# Designing a minibinder for a cyanobacterial DUF2605 protein

The target is a DUF2605 domain-containing protein from Cyanophyceae.

Target sequence: MNMPHSSYSPIVKSLLEPLLEDFMYWFSQARQMLNGDTLPFLEPSQRQTLLAQITQAQGEVQATHALLASTGVGVDTSVLMGWHRLVLECWHLRLQTRTHP

Starting binder sequence: NEEEREKIKEKLLAAFEKAIEALEDIFDEAEDKEVEEEDVNDAIIIMVVAELLLERLKLVASEEEYKELKKKAKKMEKRLKEAEKKYEEQLQ

A model of the two together, with the target as the first chain:
Amino acid sequence: MNMPHSSYSPIVKSLLEPLLEDFMYWFSQARQMLNGDTLPFLEPSQRQTLLAQITQAQGEVQATHALLASTGVGVDTSVLMGWHRLVLECWHLRLQTRTHP
Amino acid sequence: NEEEREKIKEKLLAAFEKAIEALEDIFDEAEDKEVEEEDVNDAIIIMVVAELLLERLKLVASEEEYKELKKKAKKMEKRLKEAEKKYEEQLQ
């Protein structure tokens, strides 16, 4: 009998679900920020590249969340770390706007 | 806004504590029994989740609270390395 490597225990699933929801929230906020006029210092090409990356990651998180919820199938930690790095990049941009009253 | 920030902090703390408790359970069991590959894989994922929660807690917790949480995460990382080593030794 072949068991999938990506099946997670109930404990891991219970921790991953709120984390995936947090990624979905953050990527949604990042898209709103990039589609708005809150980052005038960002070059248009950089903005479009980042927007494409965030849009792709948002779709990946949404699909993973649905799969985890219905089947318990998880995600490779390297993918989680990639999403994490993208959130950090968005957070740094947001901090740059905090100095603007 | 302060009430919302405190509510977010409470949720993140609860998730972090749950992650630490799960790691402790895995590692306590690993001291008494053979370490299974699935347990190591679970611990790696939980550790990643704990570290992500810690990064977010850095933004909402005091410096003193963050340092205490970071110590807990560091301790669990050391125990993960020990569990990984034990698993590798069992394969010989």

Every structure here is predicted, and every verdict on binding is calculated from those structures rather than measured.

## Variant 1: isoleucine 44 to leucine

Problem: Ile44, in the binder's second helix, makes no steady target contact. What does leucine do there?

Solution: Predicted binding is about the same, so the starting design remains the parent. Leucine makes no steady contact either, which probably explains the indifference.

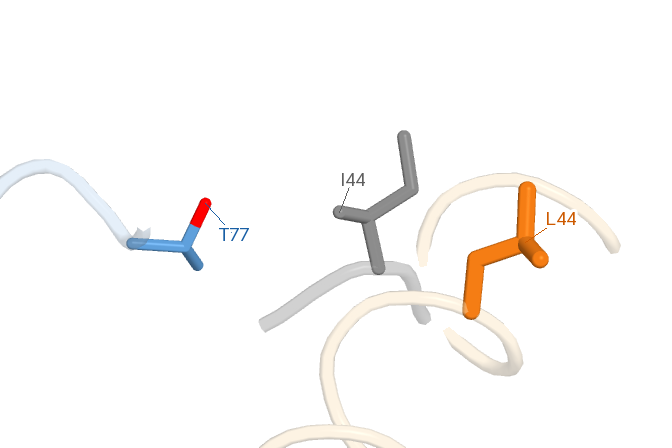
Isoleucine 44 to leucine near target Thr77, with the old side chain gray, the new one orange and the target blue. Dashes in these pictures mark polar contacts in a single prediction; a bond that most other predictions lack is treated as absent in the text.

## Variant 2: lysine 18 to tyrosine, isoleucine 44 to leucine, leucine 52 to isoleucine

Problem: In the first helix, Lys18 hydrogen-bonds to target Ser14 and touches Leu15. In the second, Ile44 is unengaged and Leu52 meets target Leu19 and His84. How does this trio fare?

Solution: The calculation has no preference, and the parent stays. Tyr18 reproduces lysine's contacts and Leu44 remains unengaged. Ile52 and binder Val48 reach target Met81, while binder Arg56 loses packing against Asp22 and Trp26, so gains and losses may cancel.

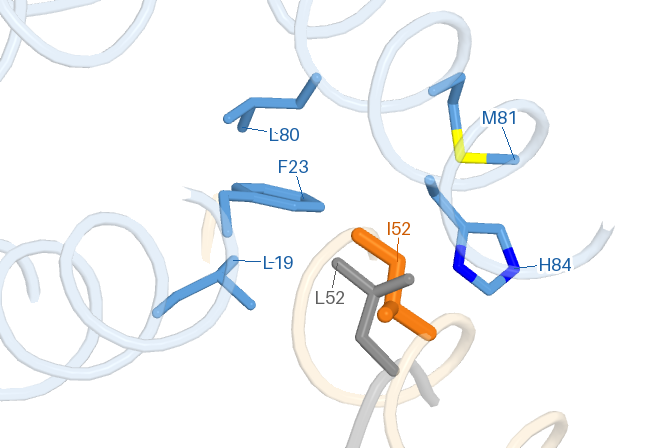
Leucine 52 to isoleucine among target Leu19, Met81 and His84.

## Variant 3: leucine 59 to glutamine

Problem: Binder Leu59 rests on target Trp91. Can a polar side chain substitute?

Solution: The modelled interface holds level, and the change is not kept. Glutamine also lies against Trp91, suggesting that the ring accepts an uncharged polar neighbor.

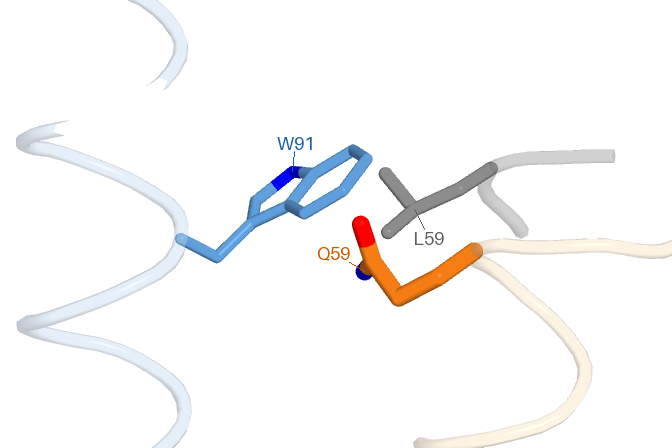
Leucine 59 to glutamine beside target Trp91.

## Variant 4: isoleucine 46 to valine, valine 49 to alanine, leucine 52 to phenylalanine

Problem: Binder Ile46 touches target Val12, Val49 touches Leu15, and Leu52 touches Leu19 and His84. What follows from shrinking two and enlarging the third?

Solution: Predicted binding hardly moves, and the parent stands. Val46 only grazes target Leu15, Ala49 still touches it, and Phe52 keeps Leu19 while trading His84 for Leu80 and Met81. This hydrophobic surface seems to allow some redistribution of bulk.

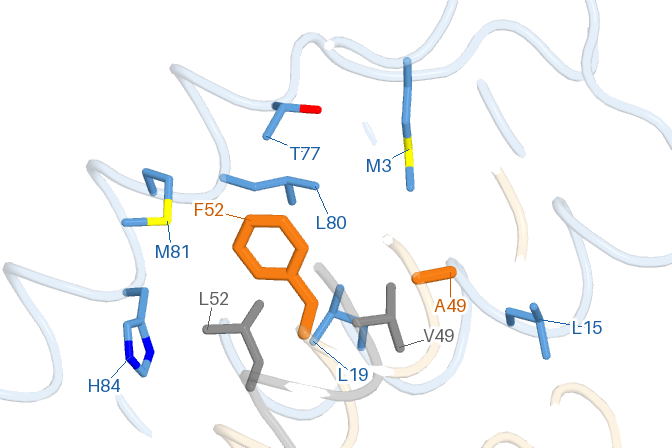
Leucine 52 to phenylalanine and valine 49 to alanine near target Leu15, Leu19 and Met81.

## Variant 5: alanine 15 to threonine, isoleucine 45 to alanine

Problem: Binder Ala15 grazes target Leu15, while Ile45 contacts Tyr8, Val12 and Thr77. What if the first grows and the second shrinks?

Solution: The pair is predicted to stabilize the complex and becomes the parent. Thr15 settles against target Leu15 and Pro18, and Ala45 keeps only Val12. Binder Asn41 gains target Pro4, and Leu59 gains Leu88. The helices may seat better, though neither change can be credited alone.

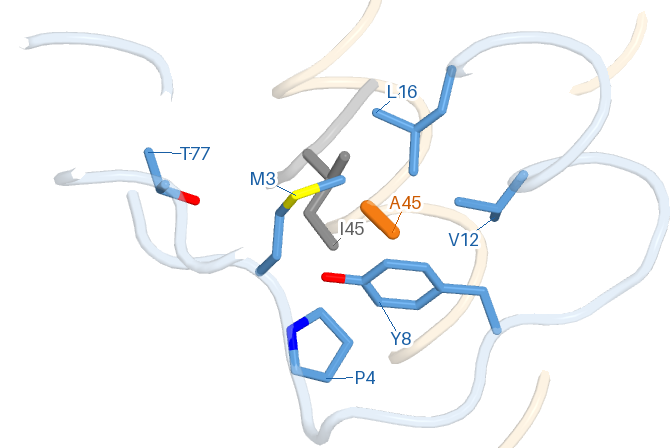
Isoleucine 45 to alanine near target Tyr8, Val12 and Thr77.

## Variant 6: alanine 45 to threonine

Problem: Binder Ala45 touches only target Val12. Does a branched side chain matter here?

Solution: The calculation is indifferent, so alanine stays. Thr45 meets target Tyr8 and Thr77 instead, and binder Asn41 loses Pro4. Either small residue apparently fits.

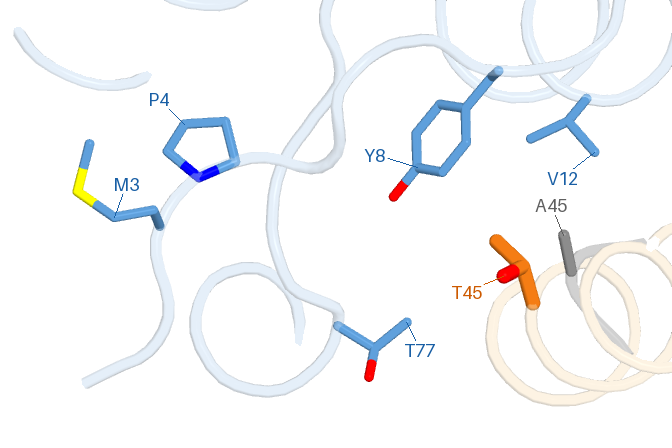
Alanine 45 to threonine near target Tyr8, Val12 and Thr77.

## Variant 7: alanine 19 to serine, isoleucine 46 to glutamate

Problem: Binder Ala19 touches target Leu15, and Ile46 covers Val12 and Leu15. How does this patch respond to polar groups?

Solution: The variant is strongly disfavored by the calculation and is dropped. No reliable binding arrangement emerges. Burying glutamate's charge against hydrophobic residues is a plausible cause, although this pair does not isolate it.

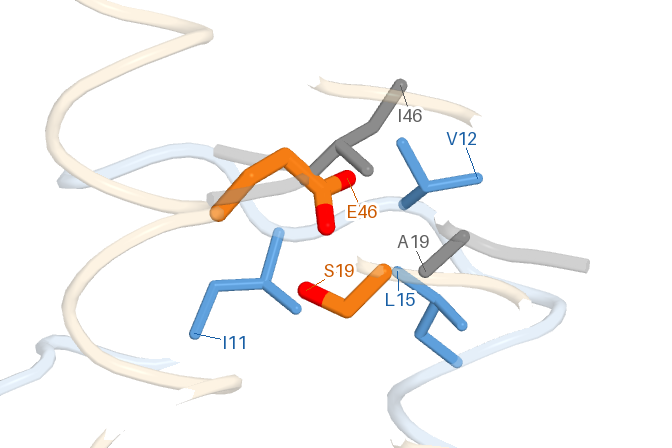
Isoleucine 46 to glutamate and alanine 19 to serine near target Val12 and Leu15.

## Variant 8: isoleucine 46 to valine, leucine 59 to aspartate

Problem: Binder Ile46 covers target Val12 and Leu15, and Leu59 covers Leu88 and Trp91. What do shorter side chains bring?

Solution: They are predicted to diminish binding, so the parent stays. The binder shifts, Val46 keeps only target Leu15, and Asp59 touches and hydrogen-bonds to Trp91 but loses Leu88. Binder Leu52 also loses target Leu80. One hydrogen bond may not repay the lost packing and the cost of shielding a charge from water.

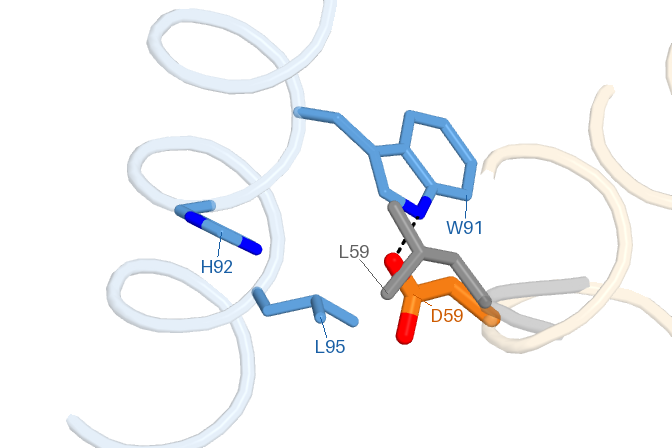
Leucine 59 to aspartate near target Trp91 and His92, with the old binder laid onto the new pose.

## Variant 9: glutamate 4 to valine, arginine 56 to aspartate, leucine 59 to isoleucine

Problem: Binder Glu4 touches target Tyr25. Arg56 forms a salt bridge with target Asp22 and contacts Phe23 and Val87, while Leu59 meets Leu88 and Trp91. What happens when these changes reverse the charge at 56?

Solution: The modelled interface comes out about even, and the parent is retained. Val4 keeps target Tyr25, and Ile59 keeps Trp91. In a shifted pose, Asp56 and the backbone of binder Leu52 hydrogen-bond to target His84, perhaps compensating for the lost salt bridge.

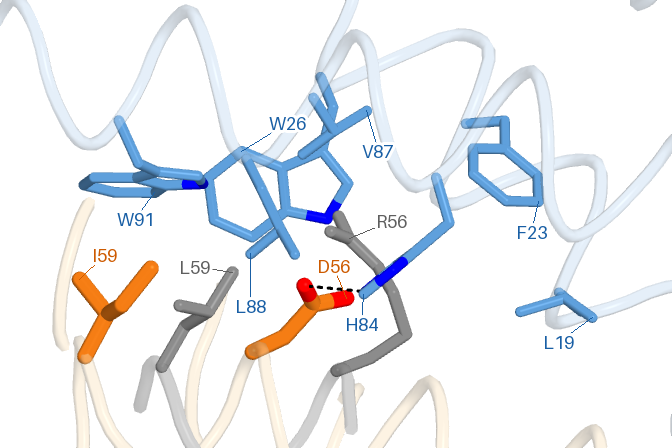
Arginine 56 to aspartate and leucine 59 to isoleucine near target His84 and Trp91.

## Variant 10: alanine 19 to leucine

Problem: Binder Ala19 sits against target Leu15. What does more hydrophobic bulk do?

Solution: Leucine is predicted to impair binding severely and is discarded. The binder finds no dependable placement, probably because this spot has room only for a small side chain.

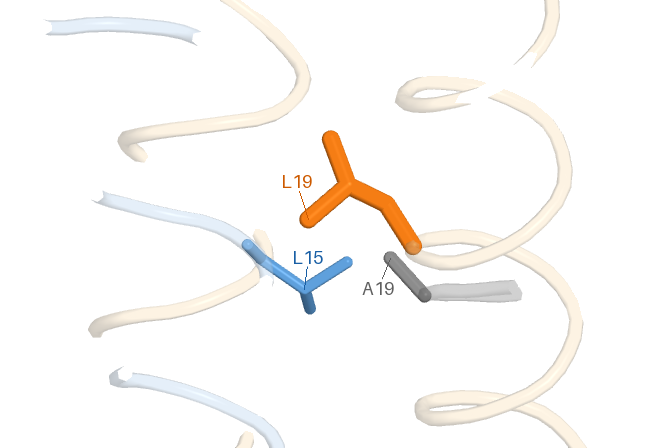
Alanine 19 to leucine beside target Leu15.

## Variant 11: glutamate 55 to leucine, arginine 56 to tyrosine, leucine 59 to isoleucine

Problem: Binder Glu55 touches target His84, Arg56 meets Asp22, Phe23 and Val87, and Leu59 meets Leu88 and Trp91. How does an uncharged set perform?

Solution: The modelled interface deteriorates sharply, and the parent stays. With no trustworthy pose, contacts cannot explain why. Ile59 was tolerated in variant 9, so suspicion falls on removing both charges or crowding in tyrosine.

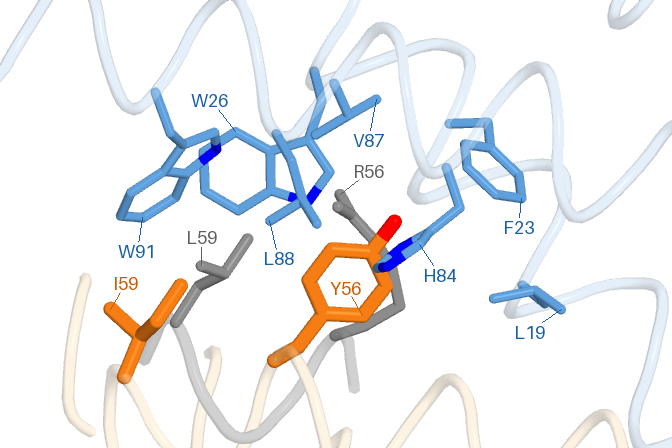
Arginine 56 to tyrosine and leucine 59 to isoleucine near target Phe23, Val87 and Trp91.

## Variant 12: glutamate 4 to lysine, lysine 18 to methionine

Problem: Binder Glu4 touches target Tyr25, and Lys18 contacts Leu15 and hydrogen-bonds to Ser14. Do these first-helix positions matter?

Solution: Predicted binding is essentially unchanged, and neither change is kept. Lys4 only brushes target Tyr25, while Met18 keeps Leu15 without the Ser14 bond. That bond seems dispensable.

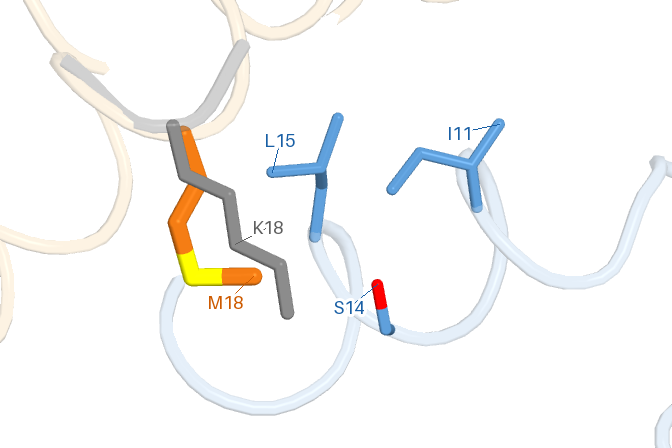
Lysine 18 to methionine near target Ser14 and Leu15.

## Variant 13: leucine 12 to tyrosine

Problem: Leu12, in the binder's first helix, lies against target Asp22. What does a ring bearing a hydroxyl do there?

Solution: Tyrosine is predicted to boost binding greatly, giving a new parent. It hydrogen-bonds to target Asp22 and Trp26 and contacts Asp22 and Trp91. The pose shifts, and binder Glu55 gains a hydrogen bond to target His84 and a salt bridge with Arg85. Tyrosine likely suits this site because it satisfies polar groups that leucine cannot while still supplying hydrophobic surface.

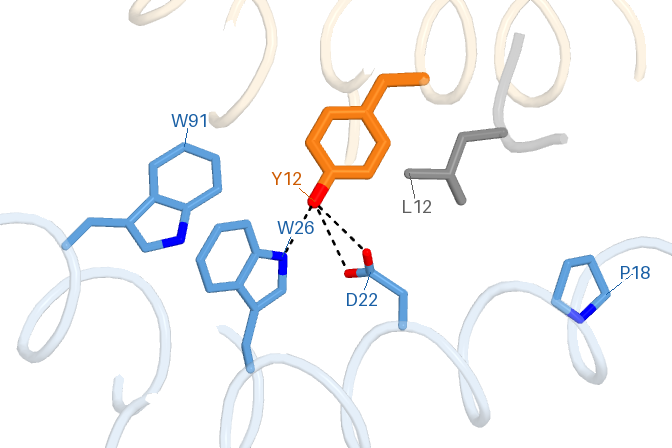
Leucine 12 to tyrosine among target Asp22, Trp26 and Trp91.

## Variant 14: alanine 19 to serine, leucine 52 to isoleucine, leucine 59 to phenylalanine

Problem: Binder Ala19 touches target Leu15, Leu52 meets Leu19, Met81 and His84, and Leu59 meets Trp91. How do these changes work together?

Solution: The calculation favors them, and all three enter the parent. Ser19 only grazes target Leu15, Ile52 and binder Val48 add Leu80, and Phe59 spans Trp91 and His92. Broader hydrophobic and aromatic packing may be responsible, but no change is isolated. Serine's acceptance here points toward glutamate as the trouble in variant 7.

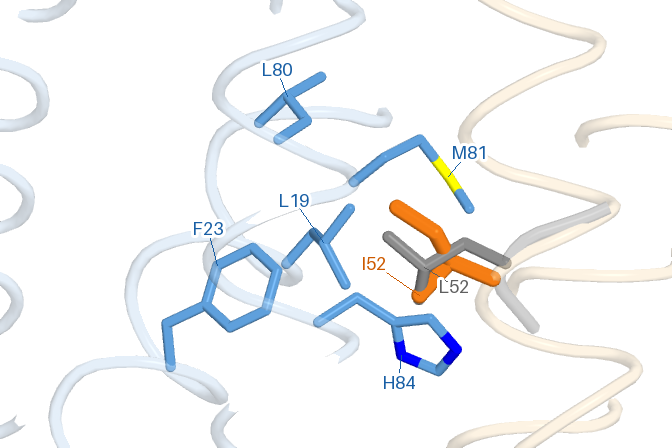
Leucine 52 to isoleucine among target Leu19, Leu80, Met81 and His84.

## Variant 15: glutamate 55 to aspartate

Problem: Binder Glu55 touches and hydrogen-bonds to target His84. Does the acid's length matter?

Solution: The complex is predicted to be about as stable, so glutamate stays. Asp55 preserves both interactions with His84, suggesting that either length reaches.

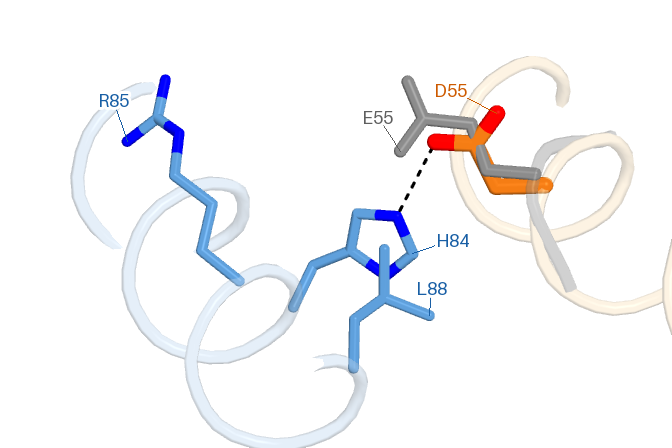
Glutamate 55 to aspartate near target His84 and Arg85.

## Variant 16: isoleucine 52 to tyrosine

Problem: Binder Ile52 nestles among target Leu19, Leu80, Met81 and His84. How does tyrosine fare in its place?

Solution: It is predicted to destabilize the complex substantially and is rejected. Tyr52 gains target Phe23 but loses Leu80 and Met81. Binder Tyr12, Arg56 and Phe59 lose packing on target Trp91, Val87 and His92, respectively. Since phenylalanine was tolerated in variant 4, albeit with smaller neighbors, the hydroxyl or the tighter surroundings may be at fault.

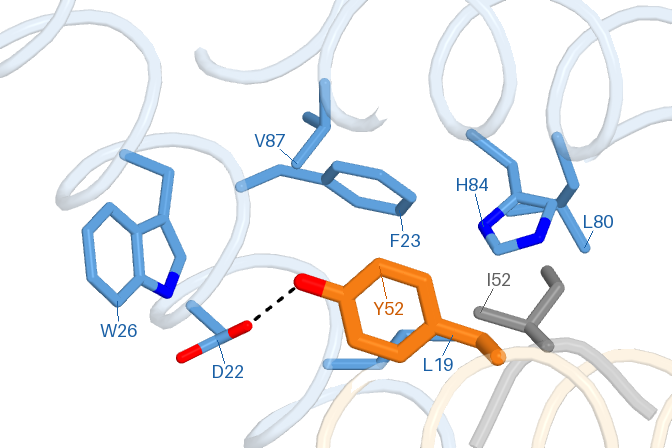
Isoleucine 52 to tyrosine among target Leu19, Phe23, Leu80 and His84.

## Variant 17: isoleucine 44 to alanine, leucine 53 to glutamine, phenylalanine 59 to aspartate

Problem: Binder Ile44 has no steady target partner, Leu53 skims target Leu19, and Phe59 covers Trp91 and His92. What comes of reducing their hydrophobicity?

Solution: The modelled interface deteriorates, and the parent is kept. Ala44, Gln53 and Asp59 make only glancing contact with target Thr77, Leu19 and Trp91, respectively, and binder Arg56 loses His84. Lost aromatic packing is the likeliest cause, and variant 8 also carried Asp59, though neither tests it alone.

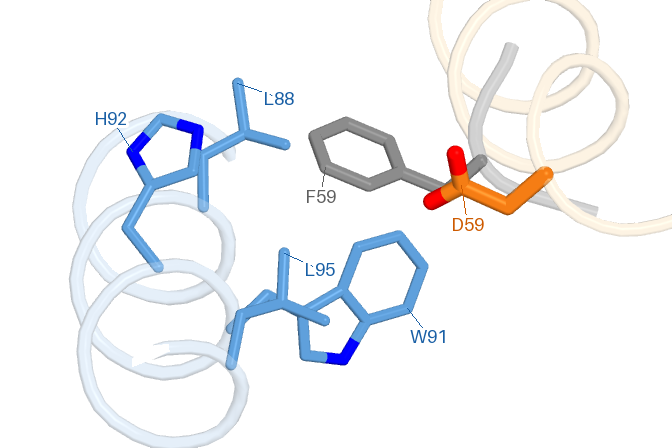
Phenylalanine 59 to aspartate near target Trp91 and His92.

## Variant 18: alanine 45 to threonine, isoleucine 52 to tyrosine, arginine 56 to leucine

Problem: Binder Ala45 touches target Tyr8, and Ile52 meets Leu19, Leu80, Met81 and His84. Arg56 bonds to target Asp22 and His84 and lies against Val87 and Trp91. Does tyrosine behave differently with these partners?

Solution: The combination is predicted to impair binding heavily and is set aside. Thr45 adds target Val12. Tyr52 hydrogen-bonds to Asp22 but again loses Leu80 and Met81, and Leu56 keeps only Trp91. Tyr52 alone was very costly, so it could account for the result.

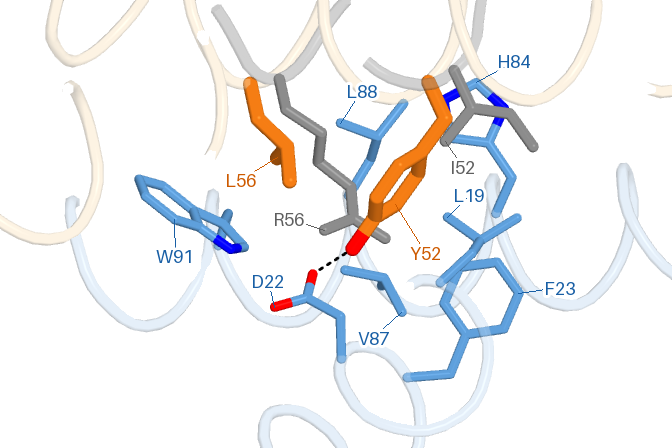
Isoleucine 52 to tyrosine and arginine 56 to leucine near target Asp22, His84 and Trp91.

## Variant 19: alanine 30 to valine

Problem: Ala30, in the binder's first helix, makes no steady target contact. Does valine alter anything?

Solution: The calculation sees little difference, and alanine stays. Valine also lacks a steady partner, presumably being too far from the target.

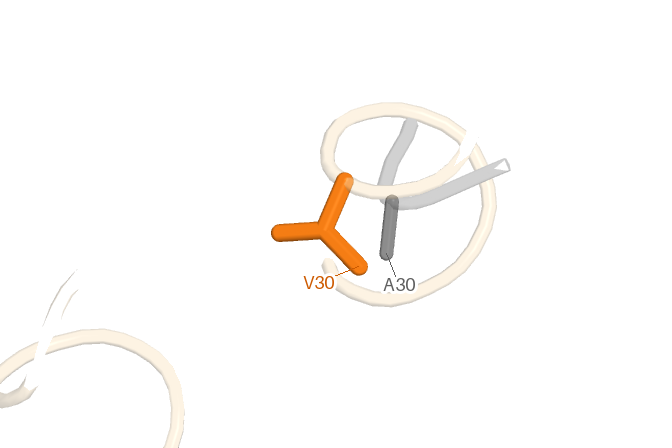
Alanine 30 to valine, with no target residue close enough to draw.

## The final design

The best design overall is variant 14, carrying Tyr12, Thr15, Ser19, Ala45, Ile52 and Phe59. Its interface is confidently modelled, and it is predicted to bind far better than the starting design.

Final sequence: NEEEREKIKEKYLATFEKSIEALEDIFDEAEDKEVEEEDVNDAIAIMVVAEILLERLKFVASEEEYKELKKKAKKMEKRLKEAEKKYEEQLQ

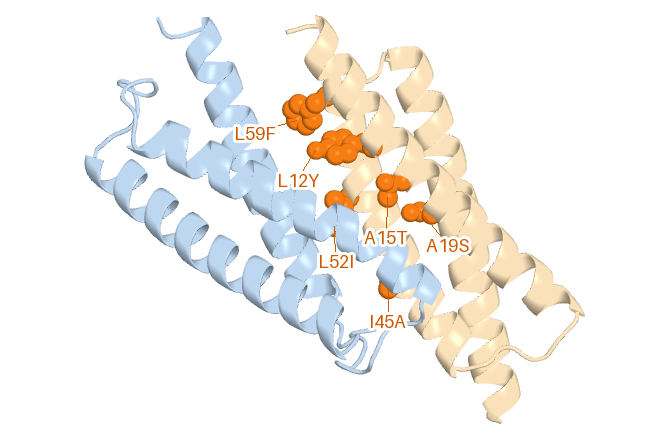
The final complex, with the target pale blue, the binder pale orange and side chains that differ from the start as orange spheres.

## What this target wants from a binder

The predictions most clearly favor tyrosine at binder position 12, hydrogen-bonding to target Asp22 and Trp26 and touching Trp91. They also favor a hydrophobic stripe along the second helix: Ile46 on target Val12 and Leu15, Val48 on Thr77, Leu80 and Met81, Val49 on Leu19, and Ile52 among Leu19, Leu80, Met81 and His84. Binder Phe59, adopted alongside other changes, extends this stripe over target Trp91 and His92.

Beside the stripe, the favored design has an acid at binder position 55 for target His84, and arginine at 56 for Asp22 and His84, although aspartate was tolerated at 56 in one combination. Small side chains suit binder positions 19 and 45, while 4, 18, 30 and 44 appear permissive.

The predictions argue against leucine at binder position 19 and tyrosine at 52. On evidence from combined changes only, they also discourage glutamate at 46, aspartate at 59, and removing the charges at 55 and 56 together.